# Nanobody mutations against a PaREP1 family protein

Target, a PaREP1 family protein from Vulcanisaeta: MSSEEIINKARELVIKLRTAEELVRSGKLDDGIKLFREATKEAKEAKLFDNYIAIIRRVRRLINETRARQARSAAKQETKAGEGKA

Starting nanobody, numbered sequentially along the chain: QLQLVETGGGLVKPGGSLRLSCVVSGFSVSTSIMAWVRQAPGKELEWVSTILPEVNLTYYEDSVRGRFTISTDNAKNTLYLQMSSLKPEDTAVYYCARDRGFGPHGGLRYDPWGQGTQVTVSS

A model of the two together, with the target as the first chain:
Amino acid sequence: MSSEEIINKARELVIKLRTAEELVRSGKLDDGIKLFREATKEAKEAKLFDNYIAIIRRVRRLINETRARQARSAAKQETKAGEGKA
Amino acid sequence: QLQLVETGGGLVKPGGSLRLSCVVSGFSVSTSIMAWVRQAPGKELEWVSTILPEVNLTYYEDSVRGRFTISTDNAKNTLYLQMSSLKPEDTAVYYCARDRGFGPHGGLRYDPWGQGTQVTVSS
């Protein structure tokens, strides 16, 4: 593998992880999760995972926090709908 | 306004050393992908070195590996290239640049660029 190909892979991984983070922040959670999992798998396959572990942990935390917020919001919406029927 | 300013070039004898600096304003070096590229008279642009400071990865073109060291000072938003064991074939204008990669943005891979600093290795 040429130096350019190796660098492109490393750069693509940073870009993918940042893009996944922005997708999550912008409300496109499913797209963000898909890209995050793809980038994490690629980092492991390239044996670069340790270099990316801080970014990976940050994005995973953001995903988990976003899921929790959406779950609470969905629960509140269901409660309001039930109250309206009563 | 994005701006990159290279300094530290000059005339040096073979075997000598120089440290190039690139002061960046308008964006953060620490979260960017930064590169040094060079162009000798009449030749195509040649990639020299790349740093991804956020993930602590550095890469070098084969002919400079072991002689050049890329680094950043994130507090000063500055990129460096320490050059040692310089050879006449290292003579070129050296540019620092943000590496945007190849992709759908359709623009230049390196954007923005500095104005460059001349390095001349000669007896």

The structures and binding effects described here may be plausible, but all are computed rather than measured.

## Step 1: V55S and F102I

With V55S in CDR2 and F102I in CDR3, the nanobody ranks far below the starting design. Its V55 rests against target V14, N51, Y52 and I55 and makes a backbone hydrogen bond to N51, while F102 only grazes target E4. The variant has no reliable pose. Losing valine's nonpolar packing is a likely cause, though the two mutations aren't separated.

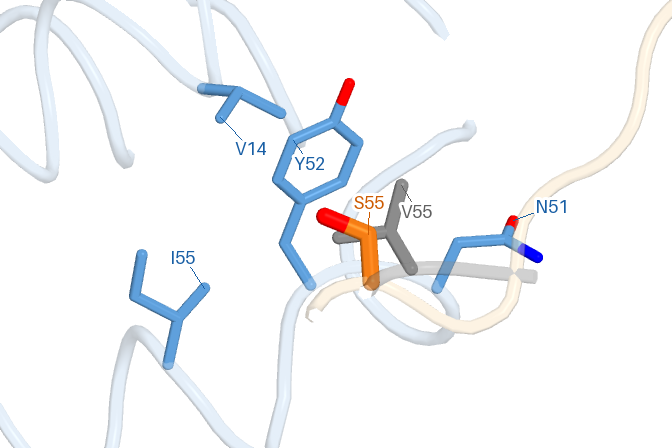
V55S is shown with the old side chain in gray, the new one in orange, and target V14, N51, Y52 and I55 in blue. These views use one predicted model apiece and draw its polar contacts as dashes; the text follows the consensus of the predictions, so the two can differ.

## Step 2: L57I

L57I, in CDR2, is expected to hurt binding relative to the start. Leucine lies against target N51 and Y52, and with isoleucine the nanobody can't be placed confidently. The two are equally large and similarly hydrophobic, so branching closer to the backbone may spoil the fit.

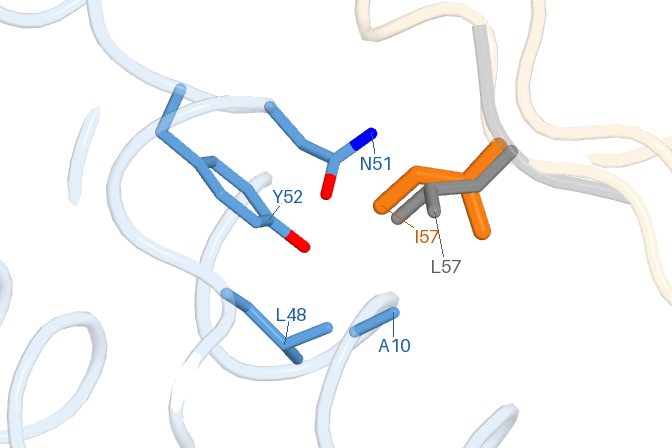
L57I is shown beside target A10, L48, N51 and Y52.

## Step 3: E54S and V55F

Combining E54S and V55F in CDR2 gives a much lower predicted affinity than the start. Binder E54 forms salt bridges with target R18 and R58, and serine has no charge to offer them. Phenylalanine meanwhile puts a large ring where valine fits among target V14, N51, Y52 and I55. Either change could be responsible, and no dependable pose emerges.

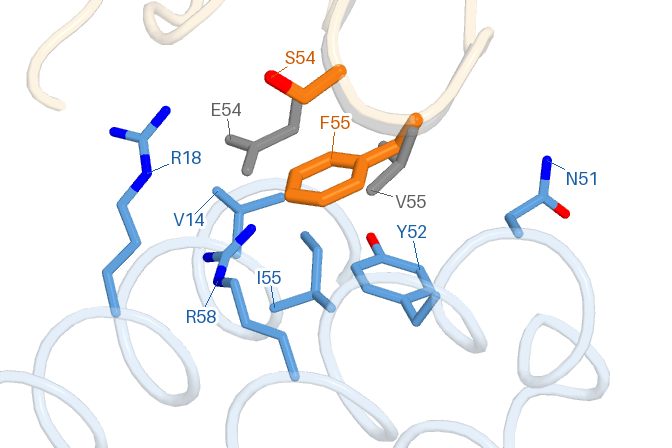
The E54S and V55F variant is laid onto the earlier design's pose, near target V14, R18, Y52 and R58.

## Step 4: L57N

L57N scores far below the start, which remains the working design. Asparagine is roughly leucine's shape, but brings a polar amide to the spot against target N51 and Y52. Its placement is uncertain, though burying an amide without suitable hydrogen-bond partners would be costly.

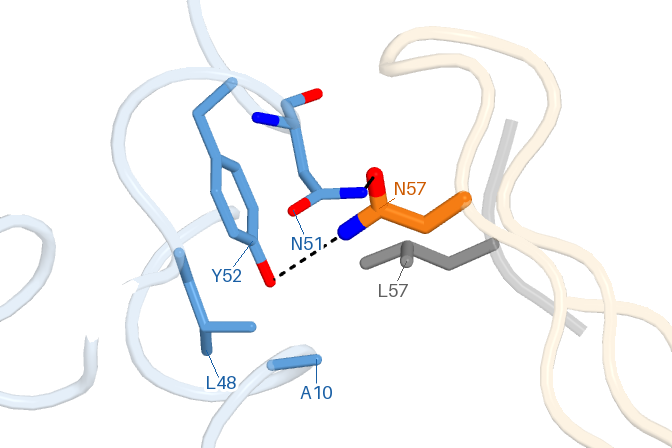
L57N appears with target A10, L48, N51 and Y52.

## Step 5: I33F

Predicted affinity is much higher with I33F in CDR1, and this becomes the working design. Isoleucine reaches only target R11, whereas phenylalanine covers R11, V14 and I15. The ring spans a turn of the helix and probably buries more nonpolar surface. Nearby, binder L52 gains contact with target R11, and binder V55 loses target I55.

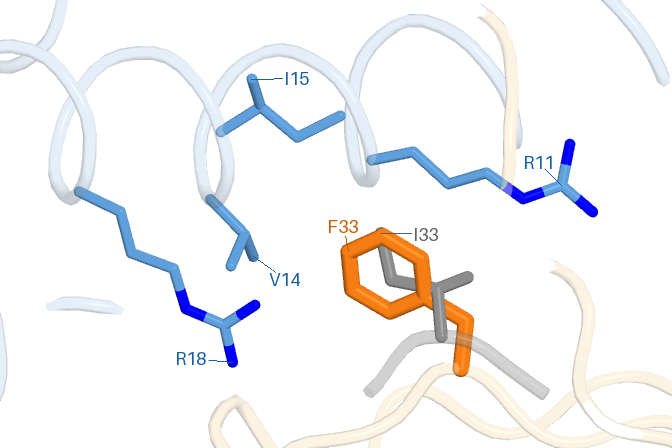
I33F is shown against target R11, V14, I15 and R18.

## Step 6: L52Q

The CDR2 mutation L52Q ranks far worse than the new working design. Leucine sits against target A10 and R11, where alanine's methyl group and arginine's hydrocarbon stem can offer a greasy surface. Glutamine's polar tip presumably suits this poorly, but there is no trustworthy pose to confirm it.

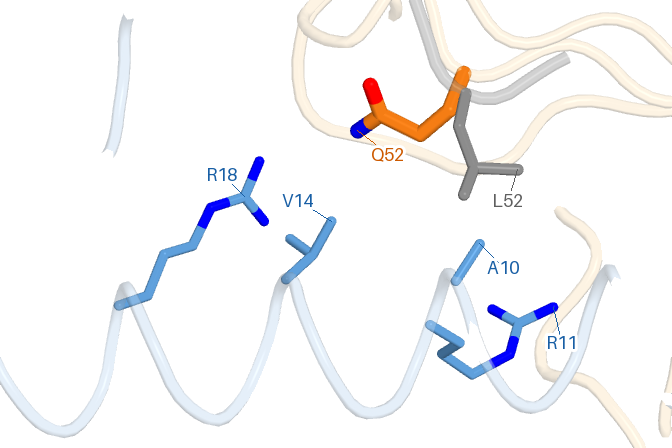
L52Q is drawn with target A10, R11, V14 and R18.

## Step 7: E54D

E54D is expected to hurt binding badly. Aspartate keeps the negative charge that pairs with target R18 and R58, but is one methylene shorter. The modelled complex becomes uncertain, so the inference is tentative: the carboxylate may need glutamate's length to reach both arginines.

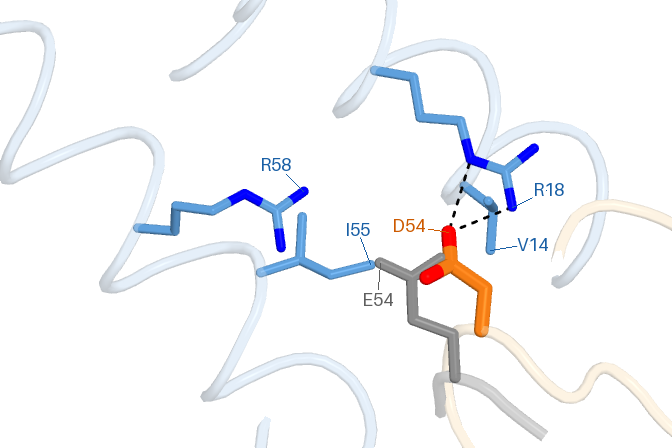
E54D appears beside target V14, R18, I55 and R58.

## Step 8: L57F

With L57F, the nanobody ranks much lower than the working design. Leucine at this point contacts target L48, N51 and Y52. Phenylalanine keeps N51 but trades the others for target I7 and A10.

Contacts shift elsewhere too. Binder W47, T50 and L52 pick up target S3, I7 and V14, respectively, while binder F33 loses target I15 and binder L52 loses target A10 and R11. The ring seems to fit only by disturbing its neighbours.

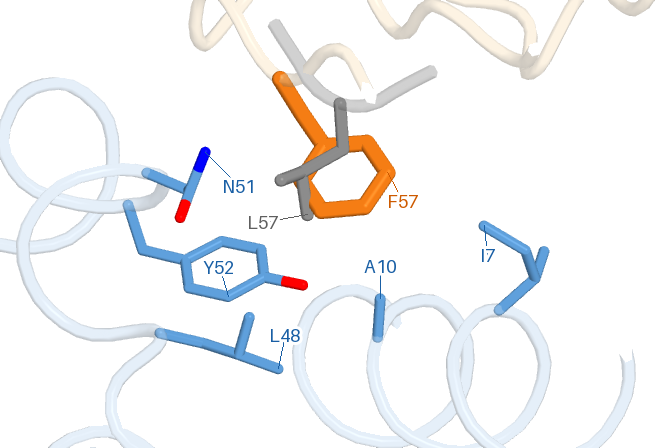
L57F is shown among target I7, A10, L48, N51 and Y52.

## Step 9: R109Y

R109Y, in CDR3, scores above the working design and is carried forward. The arginine's initial salt bridge to target E4 is already absent by this step, leaving its positive charge close to that of target R11. Tyrosine makes no lasting target contact, so the benefit probably comes from relieving repulsion. Binder D99 also gains packing against R11.

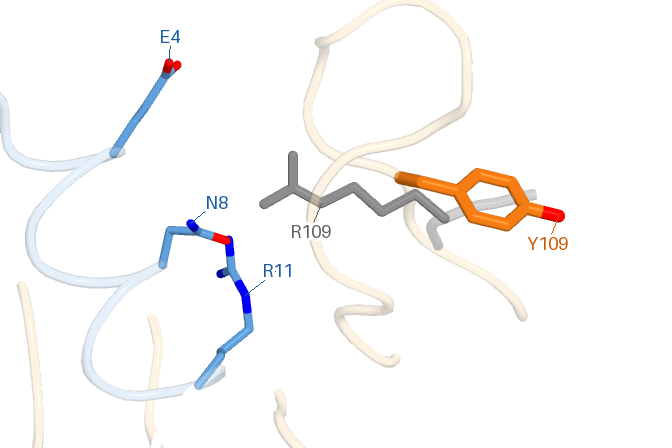
R109Y is drawn with target E4, N8 and R11.

## Step 10: F33L

Predicted affinity is far lower after F33L. Phenylalanine spans target R11, V14 and I15, whereas the leucine variant has no convincing bound arrangement. Both leucine and isoleucine do much worse here than phenylalanine, which suggests that the ring's breadth matters beyond simple hydrophobicity.

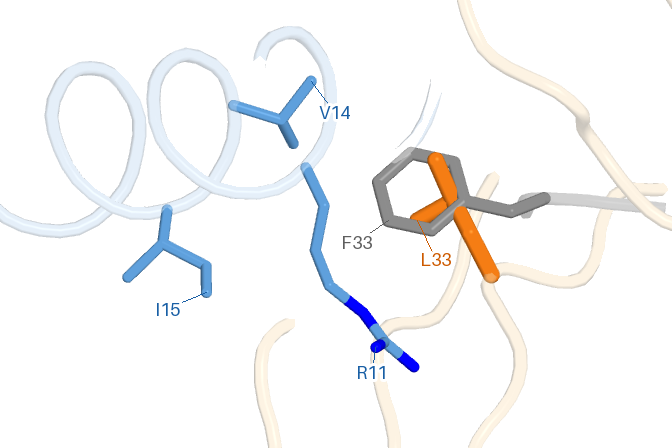
F33L appears against target R11, V14 and I15.

## Step 11: V55M and L57M

Together, V55M and L57M rank far worse than the working design. The valine and leucine jointly cover target V14, L48, N51 and Y52. Methionines are also nonpolar, but their longer, flexible chains may fit less snugly. No clear pose results, and neither mutation can be blamed individually.

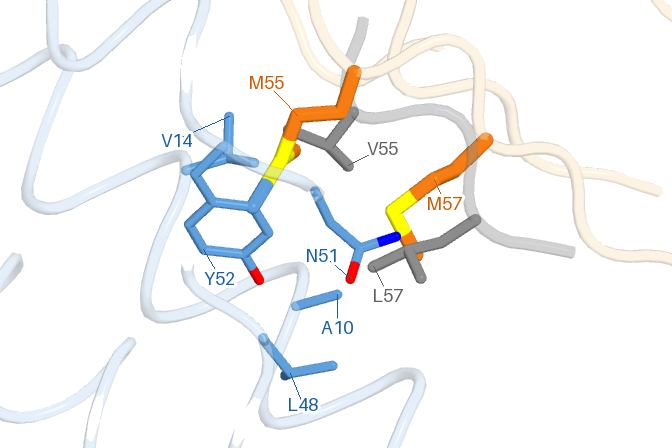
V55M and L57M are shown with target A10, V14, L48, N51 and Y52.

## Step 12: E54W and V55T

The pair E54W and V55T is expected to hurt binding severely. Tryptophan replaces the partner of target R18 and R58 with a bulky, neutral ring system. Threonine keeps valine's shape but introduces a hydroxyl at the position facing target V14 and Y52. Both are plausible liabilities, and the structure is too uncertain to distinguish them.

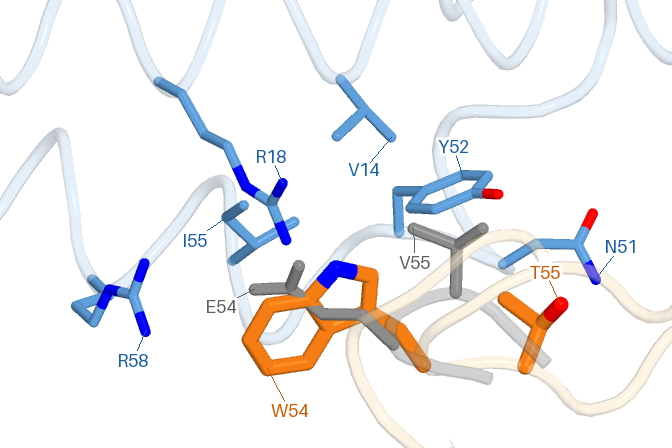
E54W and V55T are drawn near target V14, R18, Y52 and R58.

## Step 13: L52W

L52W scores far below the working design. Leucine fits against target A10 and R11, while the tryptophan variant cannot be positioned reliably. Taken with L52Q, this suggests a site that needs a nonpolar side chain but has limited room.

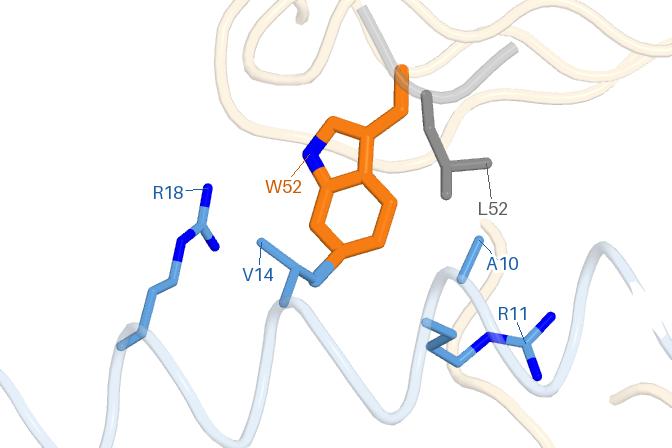
L52W appears beside target A10, R11, V14 and R18.

## Step 14: E54Q

E54Q lowers predicted affinity sharply. Glutamine rests against target I55, but the salt bridges to target R18 and R58 are gone. Because glutamine is nearly glutamate's size, this is a fairly clean test of charge. Alongside E54D, it implies that the position needs both charge and reach.

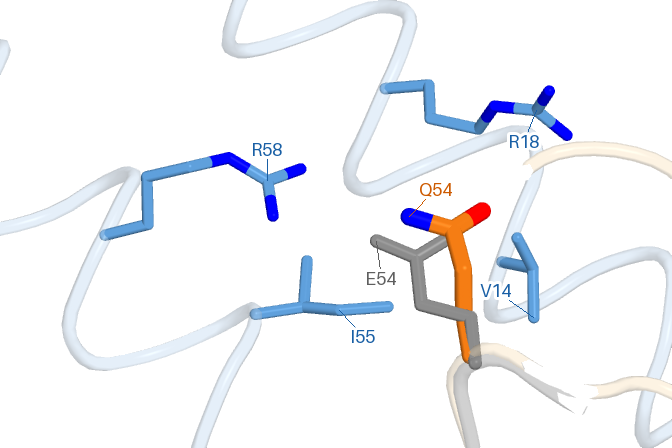
E54Q is shown with target V14, R18, I55 and R58.

## Step 15: F102T and L108G

The CDR3 mutations F102T and L108G together rank much lower than the working design. Binder F102 now leans on target E4 and N8, whereas threonine only brushes target N8 and R11. Binder L108 has glancing contact with E4 and R11, and glycine keeps nothing steady. Lost packing, a floppier loop or both could explain the drop.

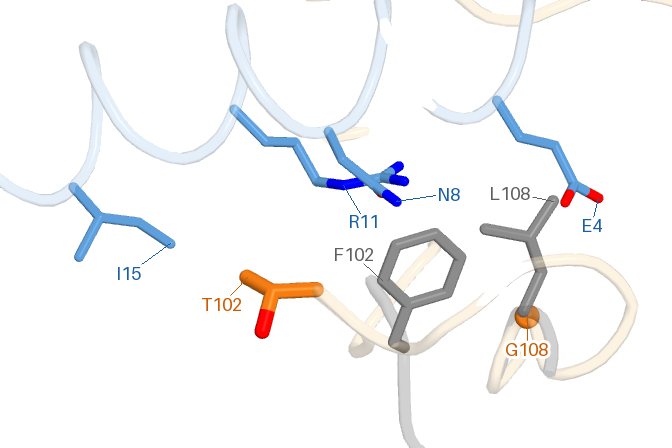
F102T and L108G appear with target E4, N8, R11 and I15.

## Step 16: V55Y

On its own, V55Y ranks far worse than the working design. Valine nestles among target V14, N51 and Y52, with a backbone hydrogen bond to N51. Tyrosine yields no well-defined pose, and may simply be too large for a place where the loop comes so close to the target.

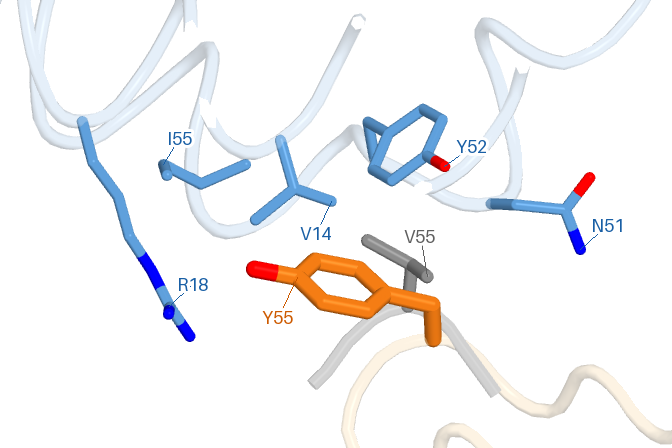
V55Y is drawn among target V14, R18, N51, Y52 and I55.

## Step 17: D99L and F102R

Predicted affinity is higher with D99L and F102R in CDR3, and both join the working design. Leucine gives up aspartate's salt bridge to target R11 but still lies against that residue. Arginine keeps phenylalanine's contact with target N8, loses the one with target E4 and forms salt bridges to target E5 and E12.

These charge pairs may outweigh both the lost bridge and R102's closeness to the positive R11, although neither mutation is tested alone. Elsewhere, binder L108 gains target I7 and binder L52 loses target R11.

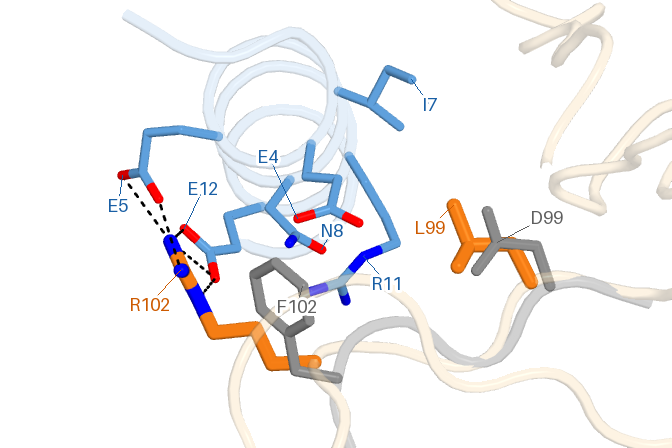
D99L and F102R are shown with target E4, E5, I7, N8, R11 and E12.

## Step 18: G101Y

G101Y, also in CDR3, is expected to hurt binding greatly. Glycine only skims target N8 and R11, yet replacing it leaves the binding mode unresolved. Those light contacts explain little. There may be no room for a ring, or the loop may need glycine's backbone freedom.

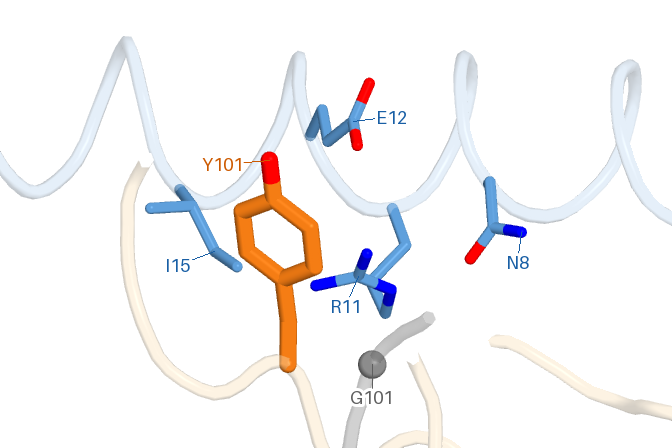
The G101Y variant is laid onto the earlier design's pose, beside target N8, R11, E12 and I15.

## Step 19: Y59I

Y59I, in CDR2, scores far below the working design. Both side chains contact target I6 and I7, so the local partners don't explain the result. Farther away, binder F33 swaps target I15 for A10, binder L52 swaps target A10 for V14, and binder V55 loses V14. Binder R100 adds a backbone hydrogen bond to target R11. The smaller residue may let the nanobody settle into a less favorable position.

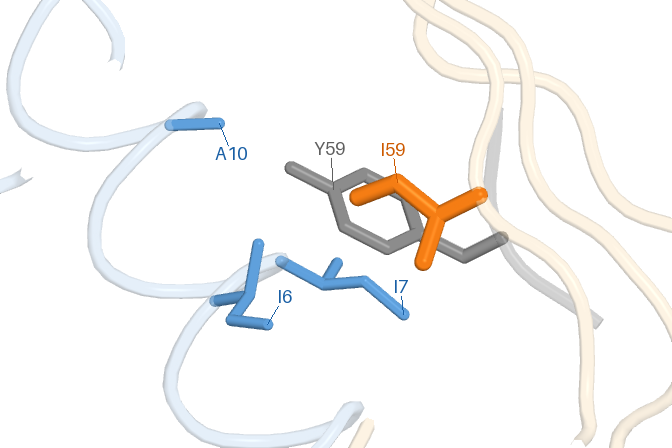
Y59I appears against target I6, I7 and A10.

## The design with I33F, D99L, F102R and R109Y

The best design overall comes from step 17. It ranks far higher than the start, and its interface is predicted with confidence.

Final sequence: QLQLVETGGGLVKPGGSLRLSCVVSGFSVSTSFMAWVRQAPGKELEWVSTILPEVNLTYYEDSVRGRFTISTDNAKNTLYLQMSSLKPEDTAVYYCARLRGRGPHGGLYYDPWGQGTQVTVSS

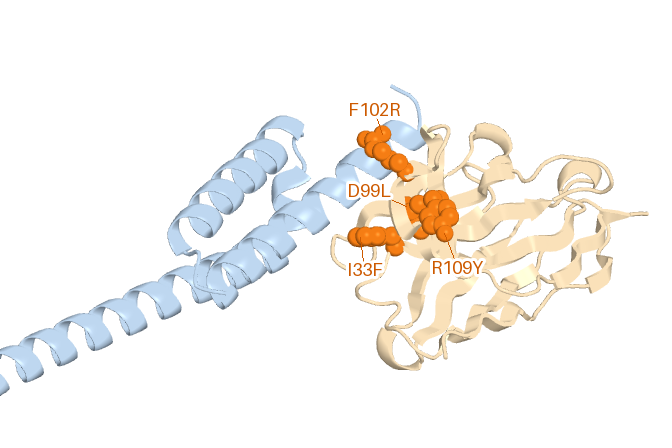
The whole final complex is shown with the target in pale blue, the binder in pale orange and side chains that differ from the start as orange spheres.

## What this target wants from a binder

The predictions favor closely fitted nonpolar packing on the target's helices. That means phenylalanine at binder position 33 over target R11, V14 and I15, and tyrosine at 59 against target I6 and I7. Compact aliphatic residues complete the patch: binder L52 on target A10, and binder V55 and L57 around target N51 and Y52.

They also favor matched charges. Glutamate at binder position 54 reaches target R18 and R58, and arginine at 102, introduced alongside leucine at 99, pairs with target E5 and E12. At binder position 109, near target R11, neutral tyrosine is preferred to arginine.

The changes to avoid, on these predictions, are shortening or neutralizing binder E54, putting large rings at 52, 55, 57 or 101, placing polar amides at 52 or 57, and trimming 102 and 108 together. Even a conservative swap such as L57I is expected to hurt, so shape appears to matter along with chemical class.